Design review of a minibinder against mycothiol acetyltransferase

The target is a bacterial mycothiol acetyltransferase, or possibly one domain of it: MTSTESKPTLASLRASEGRCAPAMFDEIRTLIEEEQARDSSFVRGALLQYLEKLATHAEFVTDLDLDGCRGFVAFYCNDRTTLTLYVTLILVSPAYRRTGLGERLLDATFELARMRGFARCRLEVHSDNRGARDFYSRLGFEPVETGPDIILLERLL

The starting binder has 94 residues: DDDDDEPDKKFLFRIRPPGSNPRFRGNFYVRIPLPPRLPKRRLRRVLAIAQLLAEYFLRRFRDGDGDDDDAEALAAALALAAEVRERLEQQQQQ

Co-folded model of the target and the binder:
Amino acid sequence: MTSTESKPTLASLRASEGRCAPAMFDEIRTLIEEEQARDSSFVRGALLQYLEKLATHAEFVTDLDLDGCRGFVAFYCNDRTTLTLYVTLILVSPAYRRTGLGERLLDATFELARMRGFARCRLEVHSDNRGARDFYSRLGFEPVETGPDIILLERLL
Amino acid sequence: DDDDDEPDKKFLFRIRPPGSNPRFRGNFYVRIPLPPRLPKRRLRRVLAIAQLLAEYFLRRFRDGDGDDDDAEALAAALALAAEVRERLEQQQQQ
Repeated sequence: MTSTESKPTLASLRASEGRCAPAMFDEIRTLIEEEQARDSSFVRGALLQYLEKLATHAEFVTDLDLDGCRGFVAFYCNDRTTLTLYVTLILVSPAYRRTGLGERLLDATFELARMRGFARCRLEVHSDNRGARDFYSRLGFEPVETGPDIILLERLL
Repeated sequence: DDDDDEPDKKFLFRIRPPGSNPRFRGNFYVRIPLPPRLPKRRLRRVLAIAQLLAEYFLRRFRDGDGDDDDAEALAAALALAAEVRERLEQQQQQ
């Protein structure tokens, strides 16, 4: 348990409407950058370009506390041709890992997708990340494409 | 491990992107869990968040941007705050 200077995470909700989304994204970006510093393979490729794509196009389910964002799911749920929810990133702050928060955030994302009439969820996992593969298998995901570094997983909603 | 199959109450609030900023086009959803038992410290945190959410949705109406979804969200934020206040009162009476 680290004692940290209070970050005004709730300042994001107090901001004028035009500043809420940028402020909330800053919290997400901070979590991603901290994880990238701990694991340089977390986001492969150009981190800045990935962050720009997230900011511009992704939607987020976040778990917000007075002390900051504890975790999030970043997703795309707008392809009405395929009715496929695509989860591009799940990240839980290290202090809250192994508490089931990732599953609960993902479940909330599934509920949103179902409400939009979406039929399935897809995500990618690194082939060498056996812990994540086991986690997704227990949640009902199955491989639908297998590449050398990336496995595409799918579950029905 | 502590897989509680009974569903907790939870609330999901949508924060919309600003219409004038093309850099942010997606929604942010704020998930607020409300399991059956929370200590007072956690209940106070949830209450603070619920109050800020209610203020956010109310500002959308005052700024002329509110719609039916914002009205439902405001009602949900107020309901969350009311439930948390009731739980805090019950814990103080015990």

The site on the target combines a strand running from Glu59 to Asp65, a hydrophobic patch around Met24, Phe25 and Phe60, and a helical surface bearing Leu10, Leu13 and Glu17. The binder pairs its second strand with the target strand and lays its first helix over the helical surface. All structures and binding outcomes here are predicted, and none has been measured.

The first mutant changes binder lysine 10 to phenylalanine, leucine 12 to phenylalanine and tyrosine 29 to arginine. It ranks far worse than the start. Originally, Lys10 forms a salt bridge with target Glu111, Leu12 rests on target Leu112, and Tyr29 lies against target Phe60, Val61, Phe75 and Leu112 while hydrogen bonding to Arg116. The mutant cannot be placed reliably. Arginine may suit that largely nonpolar surface poorly, though its effect is not isolated.

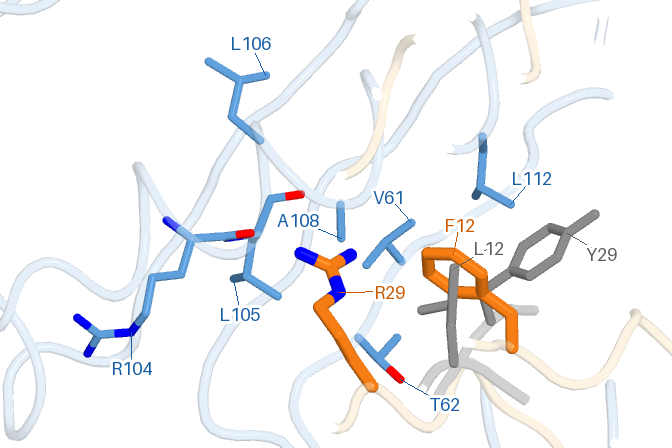
Tyrosine 29 to arginine and leucine 12 to phenylalanine are overlaid on the earlier pose, with old side chains gray, new ones orange and target residues, including Val61 and Leu112, blue. In every panel, a dashed line is a polar contact in that particular model; the discussion ignores those that don't recur across predictions.

Changing lysine 10 to glutamate and phenylalanine 28 to alanine sends computed binding sharply down. On the binder's second strand, Phe28 nestles among target Ala21, Met24, Phe25, Ile28 and Phe60, whereas alanine reaches only Met24. The bridge to target Glu111 also goes, and the binder shifts. The emptied hydrophobic patch is the likelier cause.

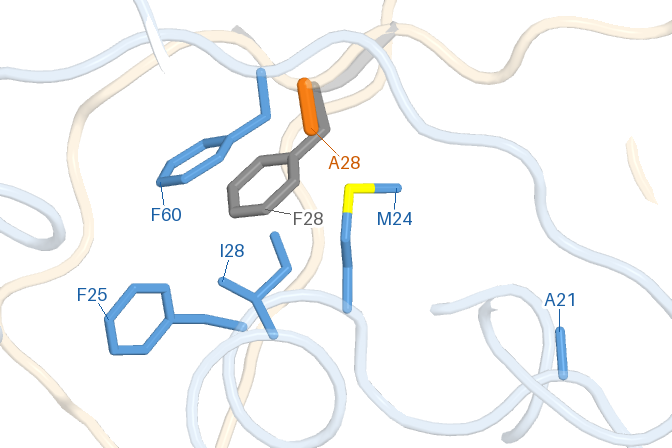
Phenylalanine 28 to alanine is shown with target Met24, Phe25 and Phe60.

With isoleucine 49 to glutamate and tyrosine 56 to tryptophan, both in the first helix, the modelled interface deteriorates badly. The original residues lie against target Asp65 and Cys20 respectively, and the mutant has no dependable pose. Glutamate may be repelled by that aspartate, or tryptophan may be too bulky.

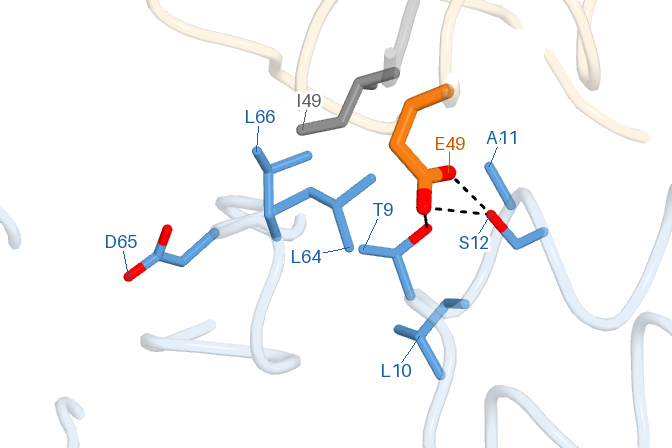
Isoleucine 49 to glutamate appears beside target Leu10, Asp65 and Leu66.

Tyrosine 29 to histidine with aspartate 65 to tyrosine is strongly disfavored by the calculation. The second edit removes a loop charge close to the like charge of target Glu17, yet the binder's placement becomes uncertain. The smaller, more polar histidine may cover target Val61 and Leu112 less well than tyrosine does.

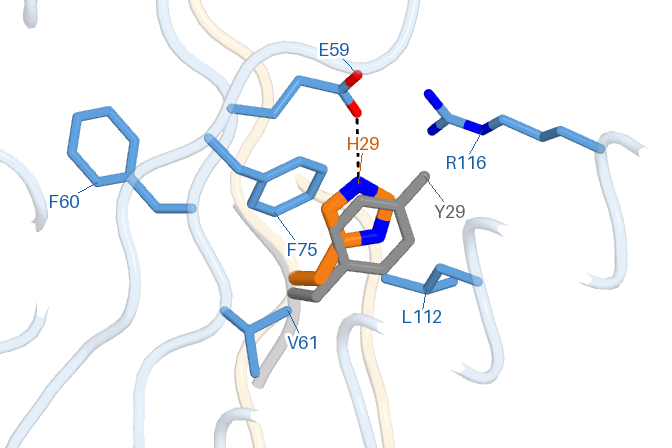
Tyrosine 29 to histidine is drawn with target Val61, Leu112 and Arg116.

The mutant carrying arginine 45 to tyrosine and arginine 60 to lysine is far inferior by the score. Binder Arg45 forms salt bridges with target Asp65 and Asp67, which tyrosine trades for packing and a hydrogen bond to the backbone. Binder Arg60 pairs with target Glu17, while lysine holds no lasting contact despite its charge. The pose moves, plausibly because the helix loses these anchors.

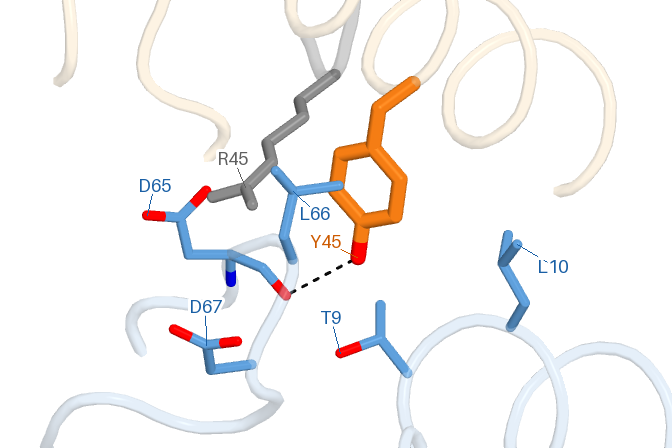
Arginine 45 to tyrosine is shown near target Asp65, Leu66 and Asp67.

Phenylalanine 28 to methionine with glutamate 55 to aspartate ranks worse. Methionine keeps most of the ring's hydrophobic neighbors but loses target Ala21, and binder position 55 has no stable target contact in either form. A flexible chain probably fills the patch less well than a ring, although aspartate could also weaken the binder's helix.

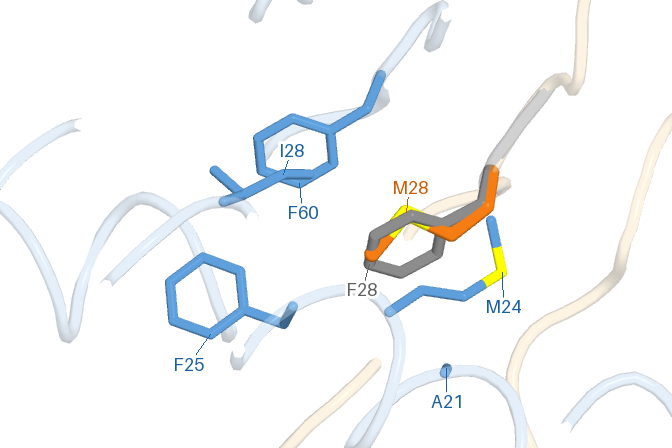
Phenylalanine 28 to methionine appears among target Ala21, Met24 and Phe60.

Next come arginine 23 to asparagine, phenylalanine 28 to aspartate and aspartate 65 to serine, and computed binding falls steeply. In the starting binder, Arg23 hydrogen bonds through its backbone to target Thr56, and Asp65 sits near target Glu17. No trustworthy complex emerges for the mutant. Burying a carboxylate in the hydrophobic patch is the most plausible liability.

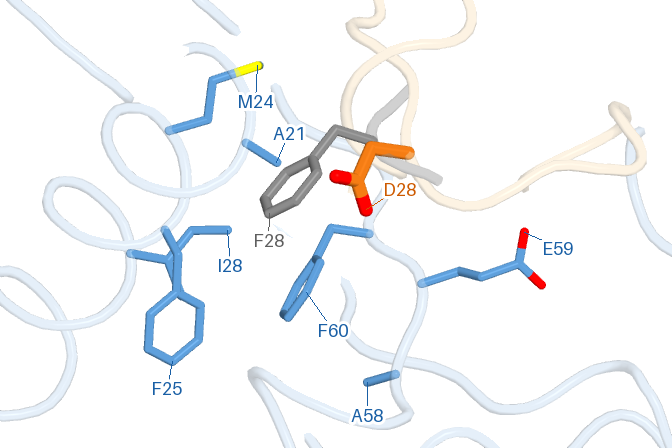
Phenylalanine 28 to aspartate is overlaid on the earlier pose beside target Met24, Phe25 and Phe60.

The calculation also heavily disfavors proline 17 to valine with arginine 59 to methionine. Binder Pro17 only grazes target Ala21, while Arg59 hydrogen bonds to the backbone of target Leu13 and Ala15. The mutant's position is unresolved. Methionine's side chain cannot donate those bonds, and losing proline may loosen the loop.

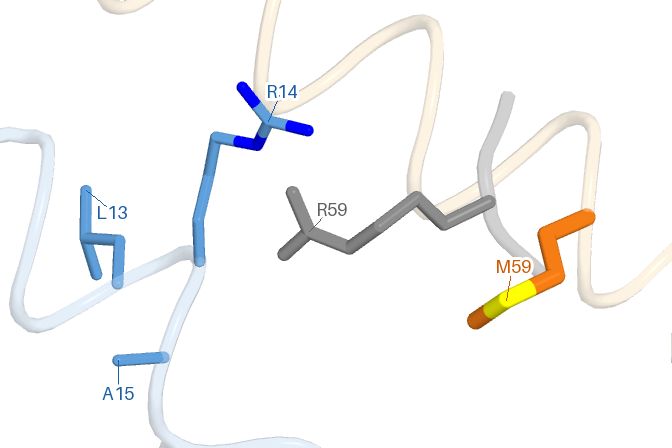
Arginine 59 to methionine is drawn with target Leu13, Arg14 and Ala15.

Combining tyrosine 29 to leucine, valine 30 to serine and arginine 59 to lysine gives a mutant that ranks far worse. It has no reliable pose, so only the old contacts offer clues. The edits remove the ring over target Val61, put a polar group where valine meets target Leu64, and replace the guanidinium that bonds to the target backbone. Any of these could contribute.

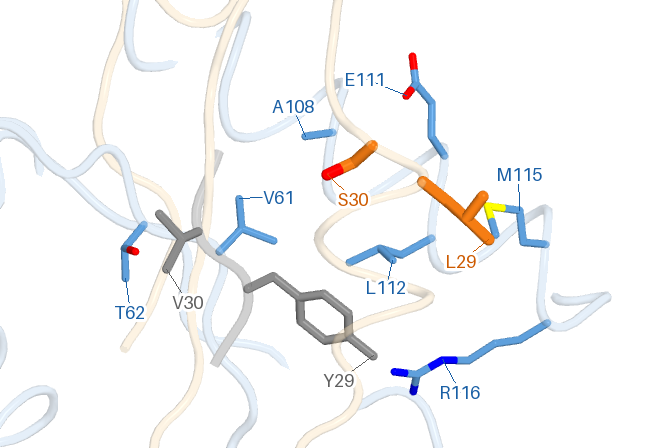
Tyrosine 29 to leucine and valine 30 to serine are overlaid on the earlier pose near target Val61, Thr62 and Leu112.

After proline 22 to tyrosine, arginine 25 to asparagine and arginine 42 to histidine, the modelled interface deteriorates greatly. Neither the tyrosine nor the histidine engages the target steadily, and binder positions 23 and 25 lose their backbone hydrogen bonds to target Thr56. That loosening seems to outweigh a new bridge from binder Arg23 to target Glu52 and the removal of a positive charge near target Arg70.

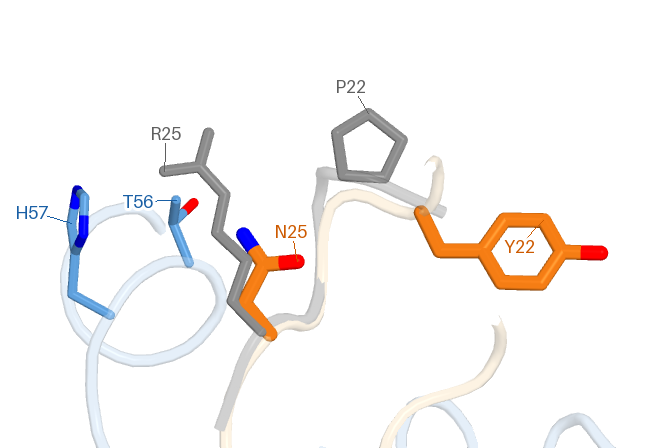
Arginine 25 to asparagine and proline 22 to tyrosine are shown with target Thr56 and His57.

Asparagine 21 to aspartate with arginine 25 to asparagine ranks better, and both edits enter the running best. Binder Asn25 keeps the backbone pairing with target Thr56 and replaces arginine's packing with a further hydrogen bond to that residue's backbone. Binder position 21 only brushes target Pro22 before and after. The added bond may explain the gain, but the previous mutant has the same asparagine without it, so its value appears to depend on context.

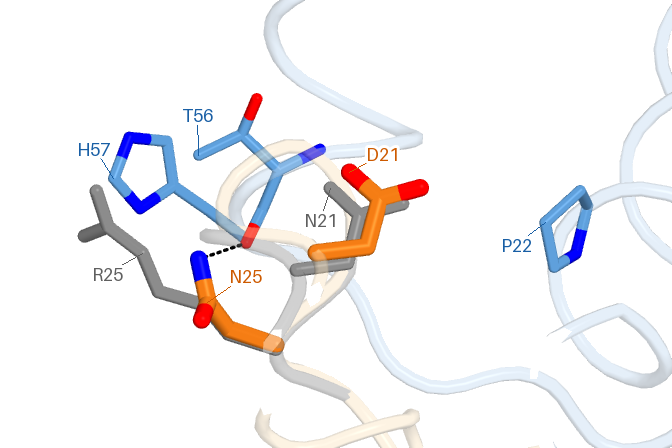
Arginine 25 to asparagine and asparagine 21 to aspartate are shown with target Pro22, Thr56 and His57.

On that background come lysine 10 to glutamate, glycine 26 to alanine and isoleucine 49 to leucine. Computed binding goes up, and this mutant becomes the running best. Where glycine makes only glancing contact, binder Ala26 rests against target Ala55 and Phe60 and forms a backbone hydrogen bond with Ala55, as the loop gives up some bonds to target Thr56. Binder Leu49 keeps target Leu66 but loses Leu10 and Asp65, and the bridge to target Glu111 disappears. The contacts point toward the alanine, though no mutant tests it alone.

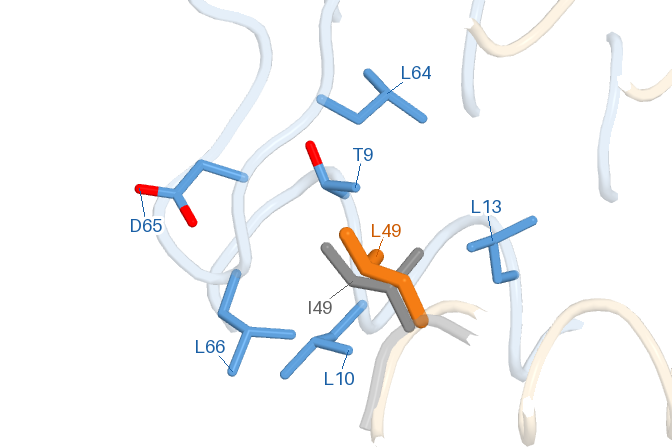
Isoleucine 49 to leucine appears beside target Leu10, Asp65 and Leu66.

Arginine 31 to leucine with glutamine 91 to valine leaves the ranking about level, and neither edit is kept. Binder Arg31 bridges to target Asp63 but lies close to the positive target Arg104. Leucine preserves the backbone pairing with target Thr62 and leans on target Leu105 and Ala108 instead, apparently an even trade. Position 91, in the binder's second helix, has no steady target partner either way.

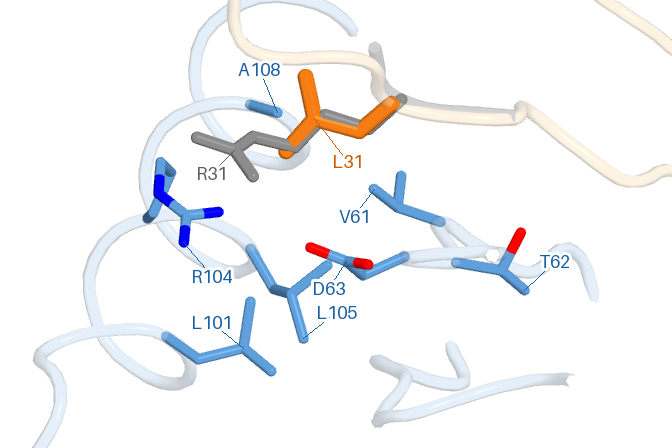
Arginine 31 to leucine is drawn with target Asp63, Arg104, Leu105 and Ala108.

Proline 33 to arginine with proline 36 to serine is far inferior to the running best by the score. Binder Pro33 only skims target Asp63, while its replacement presses against target Arg104, and binder position 36 makes no lasting contact in either form. Charge repulsion is a reasonable explanation, as is the loss of the prolines' rigidity.

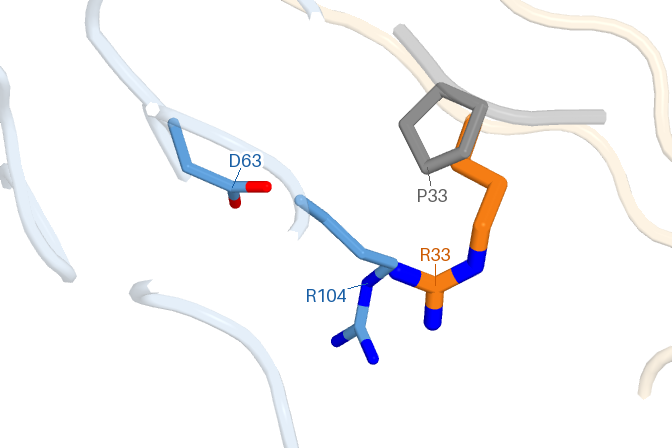
Proline 33 to arginine is shown near target Asp63 and Arg104.

Computed binding goes down with proline 18 to serine and phenylalanine 24 to leucine, both in the loop between the binder's strands. Serine keeps target Pro22 but loses Gly18, and leucine keeps target Pro22, Phe25 and Ala55 but loses Ala21. Binder Ile15 and Phe28 also shed some packing, suggesting that the original loop holds this hydrophobic cluster together more closely.

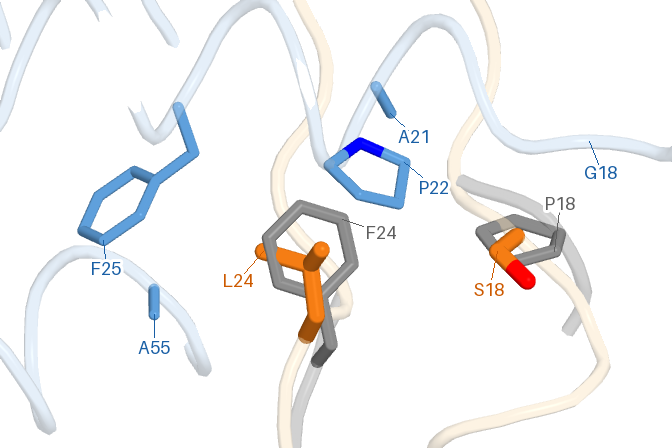
Phenylalanine 24 to leucine and proline 18 to serine appear with target Gly18, Ala21, Pro22 and Phe25.

A mutant with leucine 12 to phenylalanine and arginine 42 to glutamine ranks much worse. On the binder's first strand, the new ring settles on target Ala108, which leucine hardly reaches. Glutamine loses the salt bridge that Arg42 makes with target Asp65 in the running best, and the binder is displaced. Either the added bulk or the lost charge could be responsible.

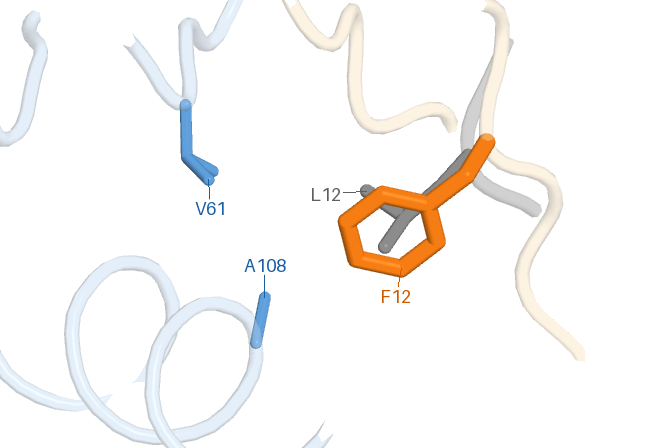
Leucine 12 to phenylalanine is drawn beside target Val61 and Ala108.

Proline 22 to arginine, asparagine 27 to proline and arginine 59 to alanine are together strongly disfavored by the calculation. The new arginine finds no stable partner. Proline, which lacks an amide hydrogen, keeps the backbone bond to target Phe60 but loses the one to Ala58, and alanine gives up the bonds to target Leu13 and Ala15. Both losses probably matter.

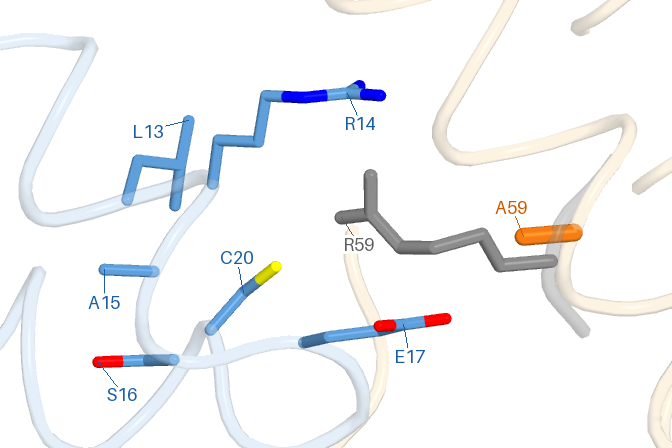
Arginine 59 to alanine is shown with target Leu13, Ala15 and Glu17.

With isoleucine 15 to valine, asparagine 27 to isoleucine and arginine 31 to leucine, the modelled interface deteriorates severely. The shorter valine retains target Cys20 and Met24 but loses Leu13 and Ala21, and binder position 27 again loses its backbone bond to target Ala58. Binder Leu31 makes the same contacts as in the earlier mutant that ranks level, so the other edits are the likelier cause.

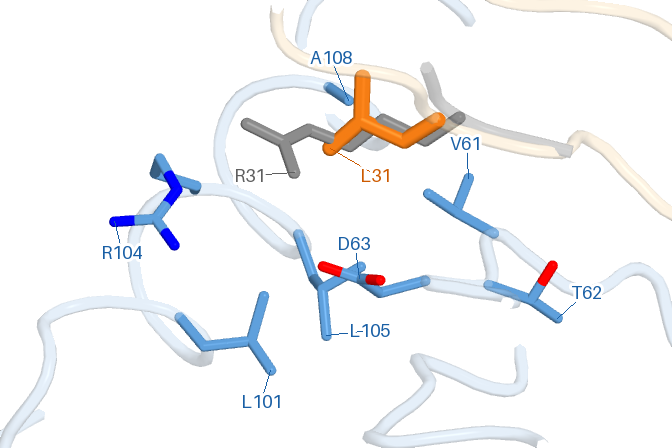
Arginine 31 to leucine appears among target Thr62, Asp63, Leu105 and Ala108.

The best design overall carries asparagine 21 to aspartate, arginine 25 to asparagine, lysine 10 to glutamate, glycine 26 to alanine and isoleucine 49 to leucine. It ranks better than the start, and its interface is predicted with confidence.

Its sequence is: DDDDDEPDKEFLFRIRPPGSDPRFNANFYVRIPLPPRLPKRRLRRVLALAQLLAEYFLRRFRDGDGDDDDAEALAAALALAAEVRERLEQQQQQ

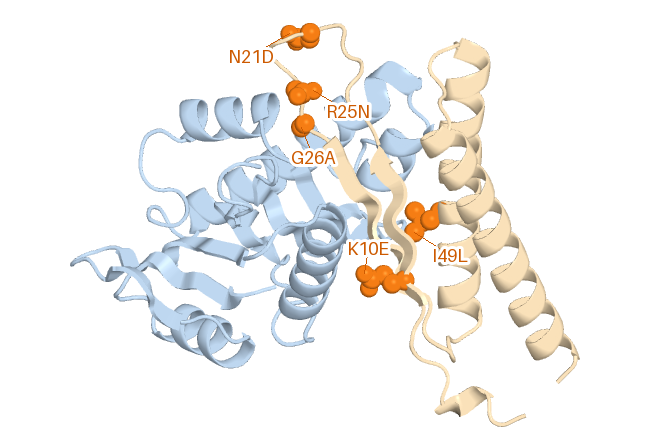
The whole final complex shows the target in pale blue and the binder in pale orange, with side chains that differ from the start as orange spheres.

The predictions favor a binder whose residues 27 to 31 pair by their backbone with target Ala58, Phe60 and Thr62. That binder strand presents aromatic Phe28 to the hydrophobic patch and Tyr29 to target Val61 and Leu112, while position 31 appears to accept arginine or leucine. Nearby, the predictions favor nonpolar binder residues Ile15, Pro18 and Phe24, and a loop with Asn25 and a small Ala26 against target Ala55. Along the binder's helix they favor a hydrophobic residue at 49 and arginines at 42, 45, 59 and 60, facing target Asp65, Asp67, Glu17 and the backbone of Leu13 and Ala15. The salt bridge to target Glu111 looks dispensable.

The calculation disfavors mutants that remove the rings at binder positions 24, 28 or 29, disturb the pairing at 27, or replace the helix arginines, even with lysine. It also disfavors those that add an acid beside target Asp65 or another positive charge beside target Arg104. Every mutant combines edits, so these preferences for single positions remain inferences.